The target was a DUF6314 domain-containing protein from Rhodobacterales.

Target sequence: MGSSSDLSCGASAPCLYGEEARDASLPGAAALFTRDGLAGRWHVRRRIRDARAGGTAQMEGEARFLPDAEGLRYEETGTLTLPGGQRLASGQVYLWRFDPLPRVLFADGRLFHLLDPSRLRTVIRHLCGEDLYTGRYRMHPARWEMLWHVRGPRKDQLSRIAYRRR

Starting minibinder sequence: MRRRSKFFNMSFEDLYDEVKKGLIAPVQFYNILSPEEREEFRKVLEEYLKEAEKKLKTASPEEKKTLKGVIAILEWLLRFYFN

Structure prediction before any mutation:
Amino acid sequence: MGSSSDLSCGASAPCLYGEEARDASLPGAAALFTRDGLAGRWHVRRRIRDARAGGTAQMEGEARFLPDAEGLRYEETGTLTLPGGQRLASGQVYLWRFDPLPRVLFADGRLFHLLDPSRLRTVIRHLCGEDLYTGRYRMHPARWEMLWHVRGPRKDQLSRIAYRRR
Amino acid sequence: MRRRSKFFNMSFEDLYDEVKKGLIAPVQFYNILSPEEREEFRKVLEEYLKEAEKKLKTASPEEKKTLKGVIAILEWLLRFYFN
């Protein structure tokens, strides 16, 4: 019994679609959180709830992961709408690095956090003063999310940030 | 290469006028500032907050609407960026 002479993938061949069957738009976390997996343009939506101030702020915008010498430069722009209806032009810049581990730096190079694709959680550092940042991320077939909880003397904020490829 | 926030060059009156017109107040790229520039930014926000609160005490009903918008923006920026 010889092997198949068909040059195309036959119905009996193993196929990775069973492992990724829900949506071909995004790969799994380990493949996504790489220079090639993140590069490009993403629609961003943020919802920020502040338990002490009340209400929900919302942001809509674009994030761009632009190749640079050591990984990706993350540039985000958008419009933030406060609970009272006030609108702000908002933006953020981060540096994403991948060797030896996925990590996010502030624009000046200081470490913001690590990102562990195998655990779906981030390693959080206490940033500037007494605020504790705790983060996790979630993978969905067509989007990925970061969930942040920031607690401090004057803050108790929950943020959900959703990314969809544009 | 670092870029300064527009707030470094915006007067209180400019901010008030943008809010009155319903324009988007310009806040971008905070995390590219040096520690010294972040401290300057914080001081400007606090100074403008004090000025807005002072003006609120004697403002007409129409001016109060704009001033409350200015205060909401300044308070949100201070809370979000500076704990």

All structures were predicted, and the binding outcomes were computed from their interfaces rather than measured.

Following Ile24Glu and Ile32Leu, the target was predicted to be bound less well than by the starting sequence. In the binder's loop, Ile24 had rested against target Thr79, Arg87, Leu88 and Ala89, and Ile32 against target Val93 and Ala107. The variant could not be placed reliably, so the cause remained unclear, and it was discarded.

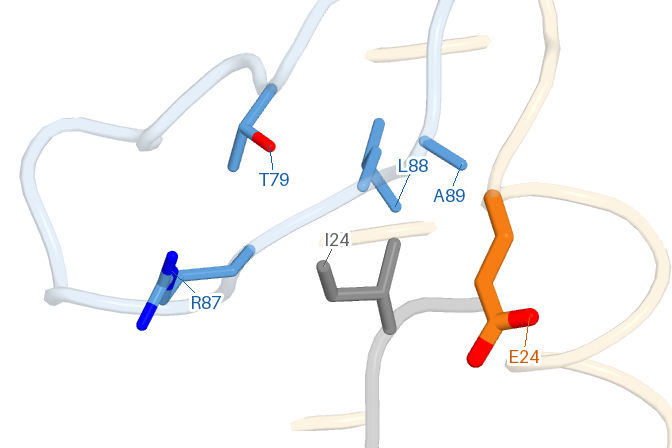
Ile24Glu is overlaid on the earlier pose near target Thr79, Arg87, Leu88 and Ala89, with the old side chain gray, the new one orange and target residues blue. Each close-up shows one of several predicted models, with close polar atoms joined by dashes; the description keeps to bonds found in a majority of the models.

Compared with the starting sequence, Ala25Val with Pro26Lys held a large advantage in predicted binding. Binder Ala25 had formed a backbone hydrogen bond with target Ala89; valine kept it, added another with Arg87 and packed against Leu88. Position 26 only grazed Ala89 before and after. Valine favors extended backbones and lysine restores the amide hydrogen that proline lacks, so either could have helped the loop pair with the target strand. This variant became the parent sequence.

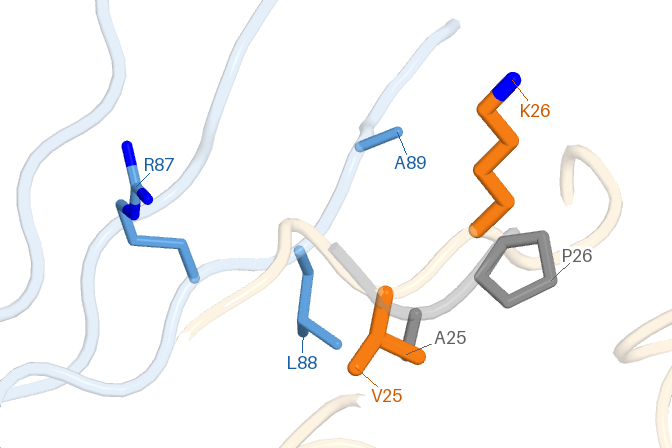
Ala25Val and Pro26Lys are shown beside target Arg87, Leu88 and Ala89.

Asn31Met with Ile73Tyr was likely a major setback for binding. The parent's Asn31 had contacted target Gln92 and hydrogen-bonded to the Val93 backbone, while Ile73, in its third helix, lay against target Leu82, Gln86 and Leu88. No dependable pose emerged, although losing the amide or introducing a bulky ring could each have been responsible.

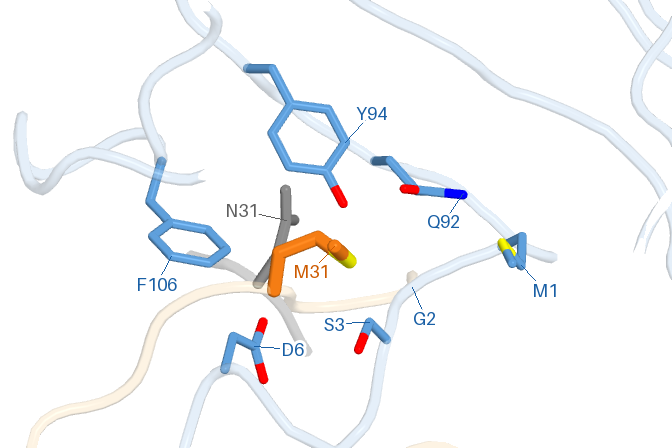
Asn31Met is overlaid on the earlier pose near target Gln92, Tyr94 and Phe106.

After Ile24Met and Phe82Leu, binding was expected to be much weaker than with the parent sequence. Binder Met24 touched the same target residues as isoleucine, and Leu82 lost only a glancing contact with target Lys155. The binder shifted on the target, but these small local differences did not explain the decline.

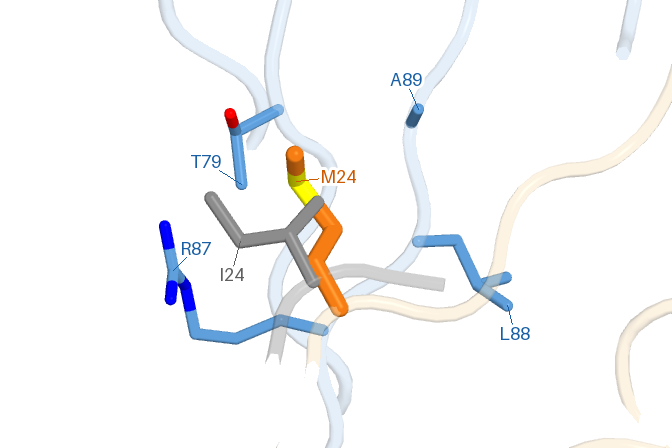
Ile24Met is shown with target Thr79, Arg87, Leu88 and Ala89.

Between Leu23Lys with Ile24Pro and the parent sequence, predicted binding favored the variant. Binder position 23 still only brushed target Arg87, and Pro24 retained Thr79 and Arg87 while giving up Leu88 and Ala89. Further along the loop, Val27 gained a backbone hydrogen bond to target Ser90, which Phe29 now also contacted. Proline may have stiffened the loop in a useful shape, though its effect was not separated from the lysine's. Both replacements entered the parent sequence.

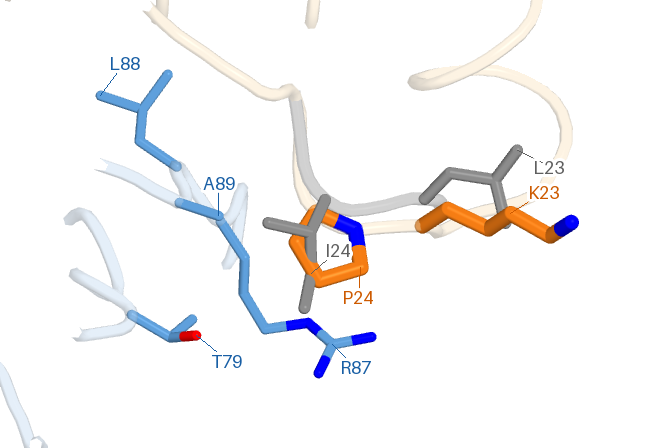
Ile24Pro and Leu23Lys are shown beside target Thr79, Arg87, Leu88 and Ala89.

Asn31Asp with Ile73Lys probably impaired binding severely, and the model offered no trustworthy arrangement. Aspartate cannot donate a hydrogen bond as binder Asn31 may have done to the target's Val93 backbone, and lysine would bring charge to where Ile73 had covered target Leu88. Neither explanation was tested alone.

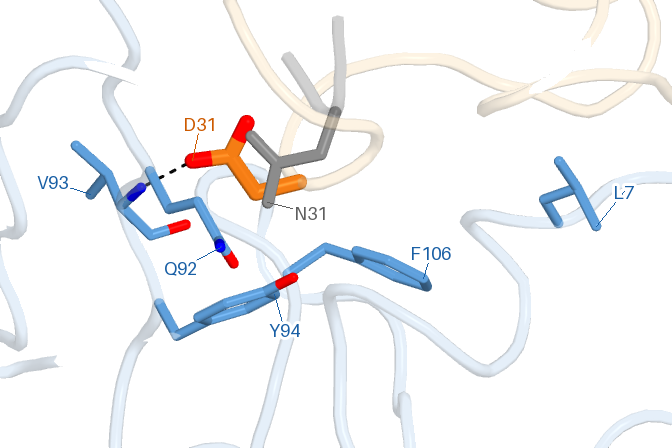
Asn31Asp is shown with target Gln92, Val93, Tyr94 and Phe106.

With Leu77Ala and Phe80Trp, the target was modelled as less tightly bound than by the parent sequence. The short Ala77 in the binder's third helix no longer reached target Leu88, and Trp80 kept phenylalanine's contact with target Ile48 but not with Gln157. Binder Val25 also lost Leu88, suggesting that the nonpolar cluster around it had loosened.

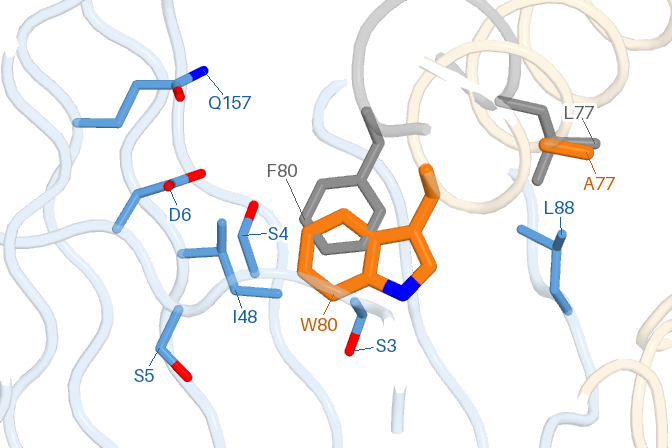
Phe80Trp and Leu77Ala are shown near target Ile48, Leu88 and Gln157.

Pro24Glu with Tyr30Pro, set against the parent sequence, left the predicted advantage with the parent. Binder Glu24 made more contacts than proline, including hydrogen bonds to target Thr79 and the Ala89 backbone, and Pro30 lost only a faint touch on target Ser4. However, binder Val27 lost its backbone bonds to Ala89 and Ser90. Moving the proline may have disturbed strand pairing more than the new contacts could repay.

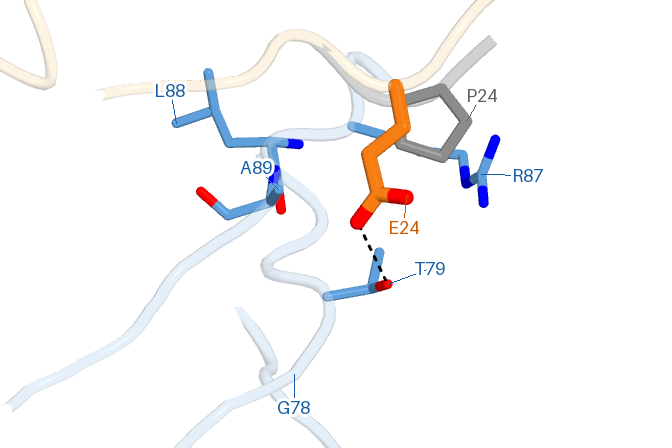
Pro24Glu is shown with target Thr79, Arg87, Leu88 and Ala89.

Tyr30Lys with Trp76Phe was likely a substantial step backward. Binder Lys30 reached target Gln92, while Phe76 kept tryptophan's contacts with target Ala57, Leu80 and Leu82 and added Leu88. Yet the binder moved, Val27 lost its bond to target Ser90, and Phe29 left Gly91 and Gln92. The smaller ring may have seated the helix differently, at the loop's expense, although the lysine could also have contributed.

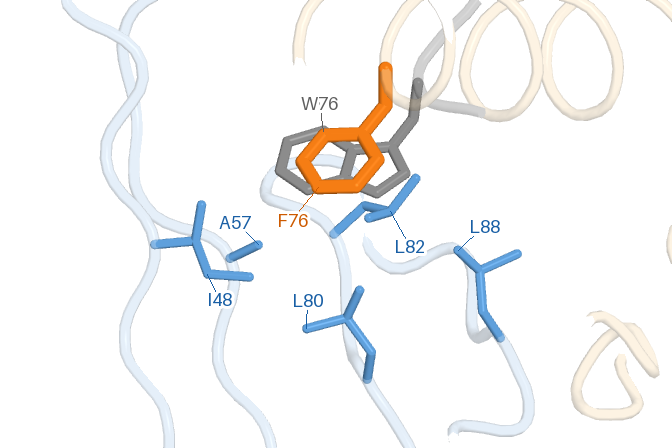
Trp76Phe is shown among target Ile48, Ala57, Leu80, Leu82 and Leu88.

Following Arg79Tyr and Tyr81Gly, computed binding fell below that of the parent sequence. Binder Arg79 had formed a salt bridge with target Asp50 and packed against Ala53, whereas the neutral tyrosine lay against target Arg154. Gly81 gave up light contacts with target Ser3 to Ser5. Both the missing charge pair and glycine's tendency to destabilize helices were plausible causes.

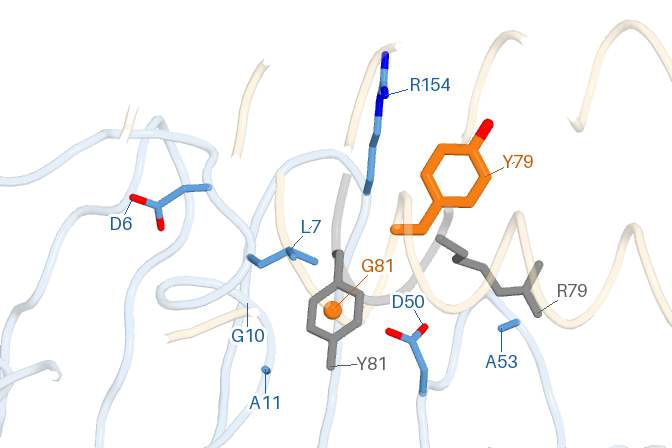
Arg79Tyr and Tyr81Gly are shown near target Asp50, Ala53 and Arg154.

In the comparison of Gly69Asn and Ile73Arg with the parent sequence, predictions strongly favored the parent. Binder Gly69 had just touched target Gln86, and the variant had no reliable pose. Tyrosine, lysine and arginine at binder position 73 had now all accompanied this result, suggesting that the surface at target Leu88 suited a compact nonpolar side chain, though each came with another replacement.

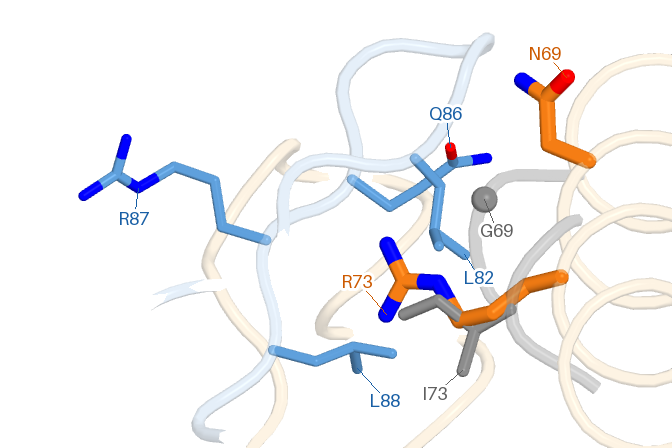
Ile73Arg and Gly69Asn are shown near target Leu82, Gln86, Arg87 and Leu88.

Leu77Met with Asn83Asp was probably detrimental to binding. Binder Met77 still met target Leu88, but Ile73 no longer did. At the binder's C-terminus, Asp83 exchanged asparagine's packing on target Arg154 for a backbone hydrogen bond to Lys155, without forming a salt bridge. Poorer coverage of Leu88 was again a possible cause.

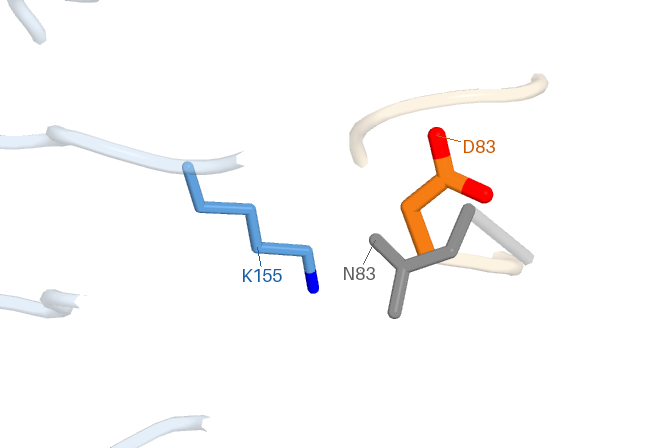
Asn83Asp is shown beside target Lys155, with the old binder overlaid on the new pose.

After Lys23Arg and Tyr81Phe, the target was expected to be held less well than by the parent sequence. Binder Arg23 grazed target Arg87 as lysine had, and Phe81 lost the marginal contacts with target Ser3 to Ser5. The binder's Val27 bond to Ser90 and Asn31 contact with Gln92 also disappeared, for no evident local reason.

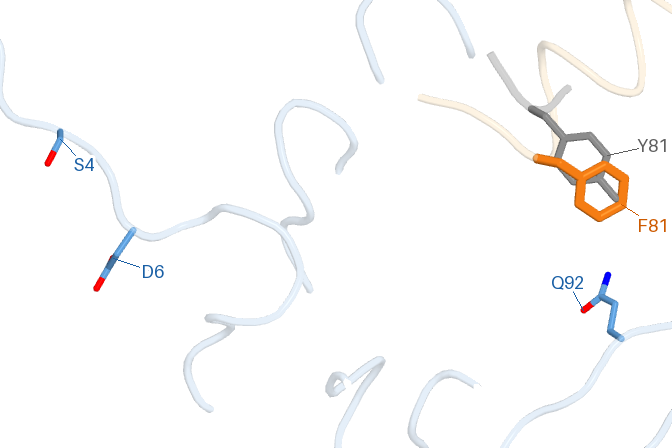
Tyr81Phe is shown near target Ser4, Asp6 and Gln92.

Arg38Asn with Phe80Val was at a large predicted disadvantage against the parent sequence. In the binder's second helix, position 38 lost only weak contacts with target Leu7 and Ser8. Binder Val80 touched target Asp50 and Gln157, with a backbone hydrogen bond to the latter, but left Ile48, and binder Leu77 lost target Leu88. Valine was perhaps too short to replace the ring and less suited to a helix.

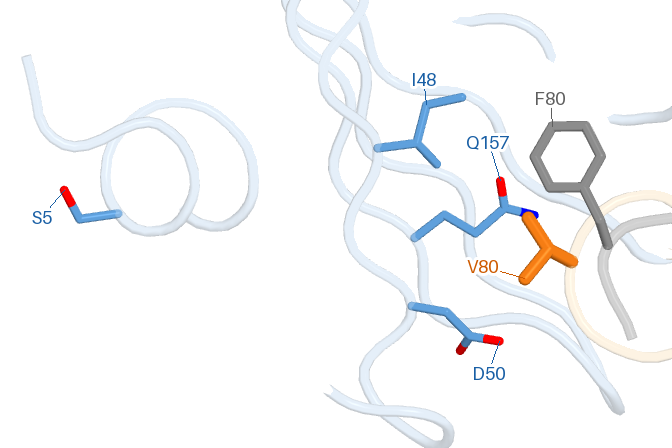
Phe80Val is shown with target Ile48, Asp50 and Gln157.

Gln28His with Asn31Phe was likely a setback. Binder His28 lost a slight contact with target Ser90. Phe31 gave up the bond to the target's Val93 backbone, lying instead against Arg46, Ile48, Met59 and Ser90 and bonding through its backbone to Gln92. The pose changed and binder Val27 lost its bonds to Ala89 and Ser90, so the ring may have drawn the loop out of register.

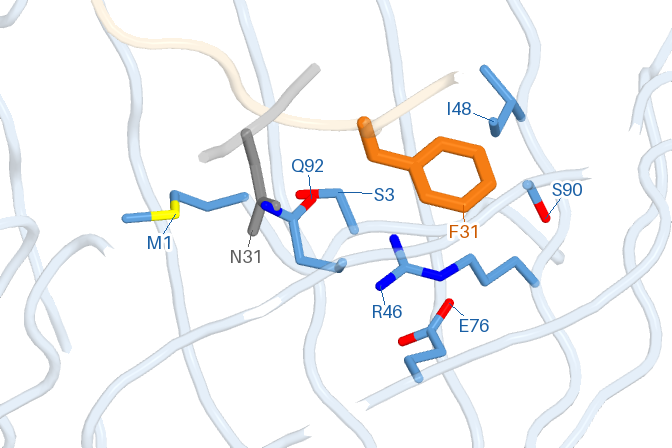
Asn31Phe is shown near target Arg46, Ile48, Ser90 and Gln92, with the old binder overlaid on the new pose.

The best design overall carried Leu23Lys, Ile24Pro, Ala25Val and Pro26Lys. It had a confidently modelled interface and was predicted to bind far better than the starting sequence.

Final sequence: MRRRSKFFNMSFEDLYDEVKKGKPVKVQFYNILSPEEREEFRKVLEEYLKEAEKKLKTASPEEKKTLKGVIAILEWLLRFYFN

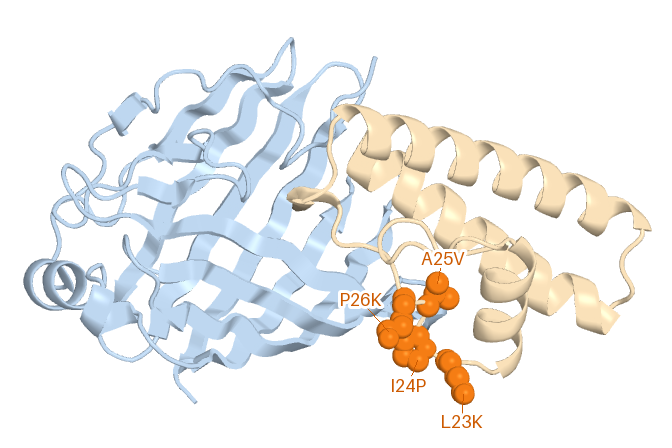
The final complex is shown with the target pale blue, the binder pale orange and the side chains that differ from the start as orange spheres.

The predictions favored a binder loop running along the target strand from Arg87 to Val93. Binder Pro24 led into backbone pairing by Val25 and Val27, nonpolar Phe29 and Ile32 rested on target Val93, and the small amide of Asn31 bonded to its backbone. From the third helix, they favored aliphatic Ile73 and Leu77 on target Leu88, the large ring of Trp76 over Ala57, Leu80 and Leu82, positively charged Arg79 opposite Asp50, and Phe80 between Ile48 and Gln157.

Because replacements came in pairs, individual preferences remained inferences. The predictions argued against charged or aromatic residues at binder position 73, exchanging Asn31, resizing the side chains at 76, 77 and 80, and removing the charge at 79. Above all, they disfavored new contacts gained at the cost of backbone pairing with the target strand.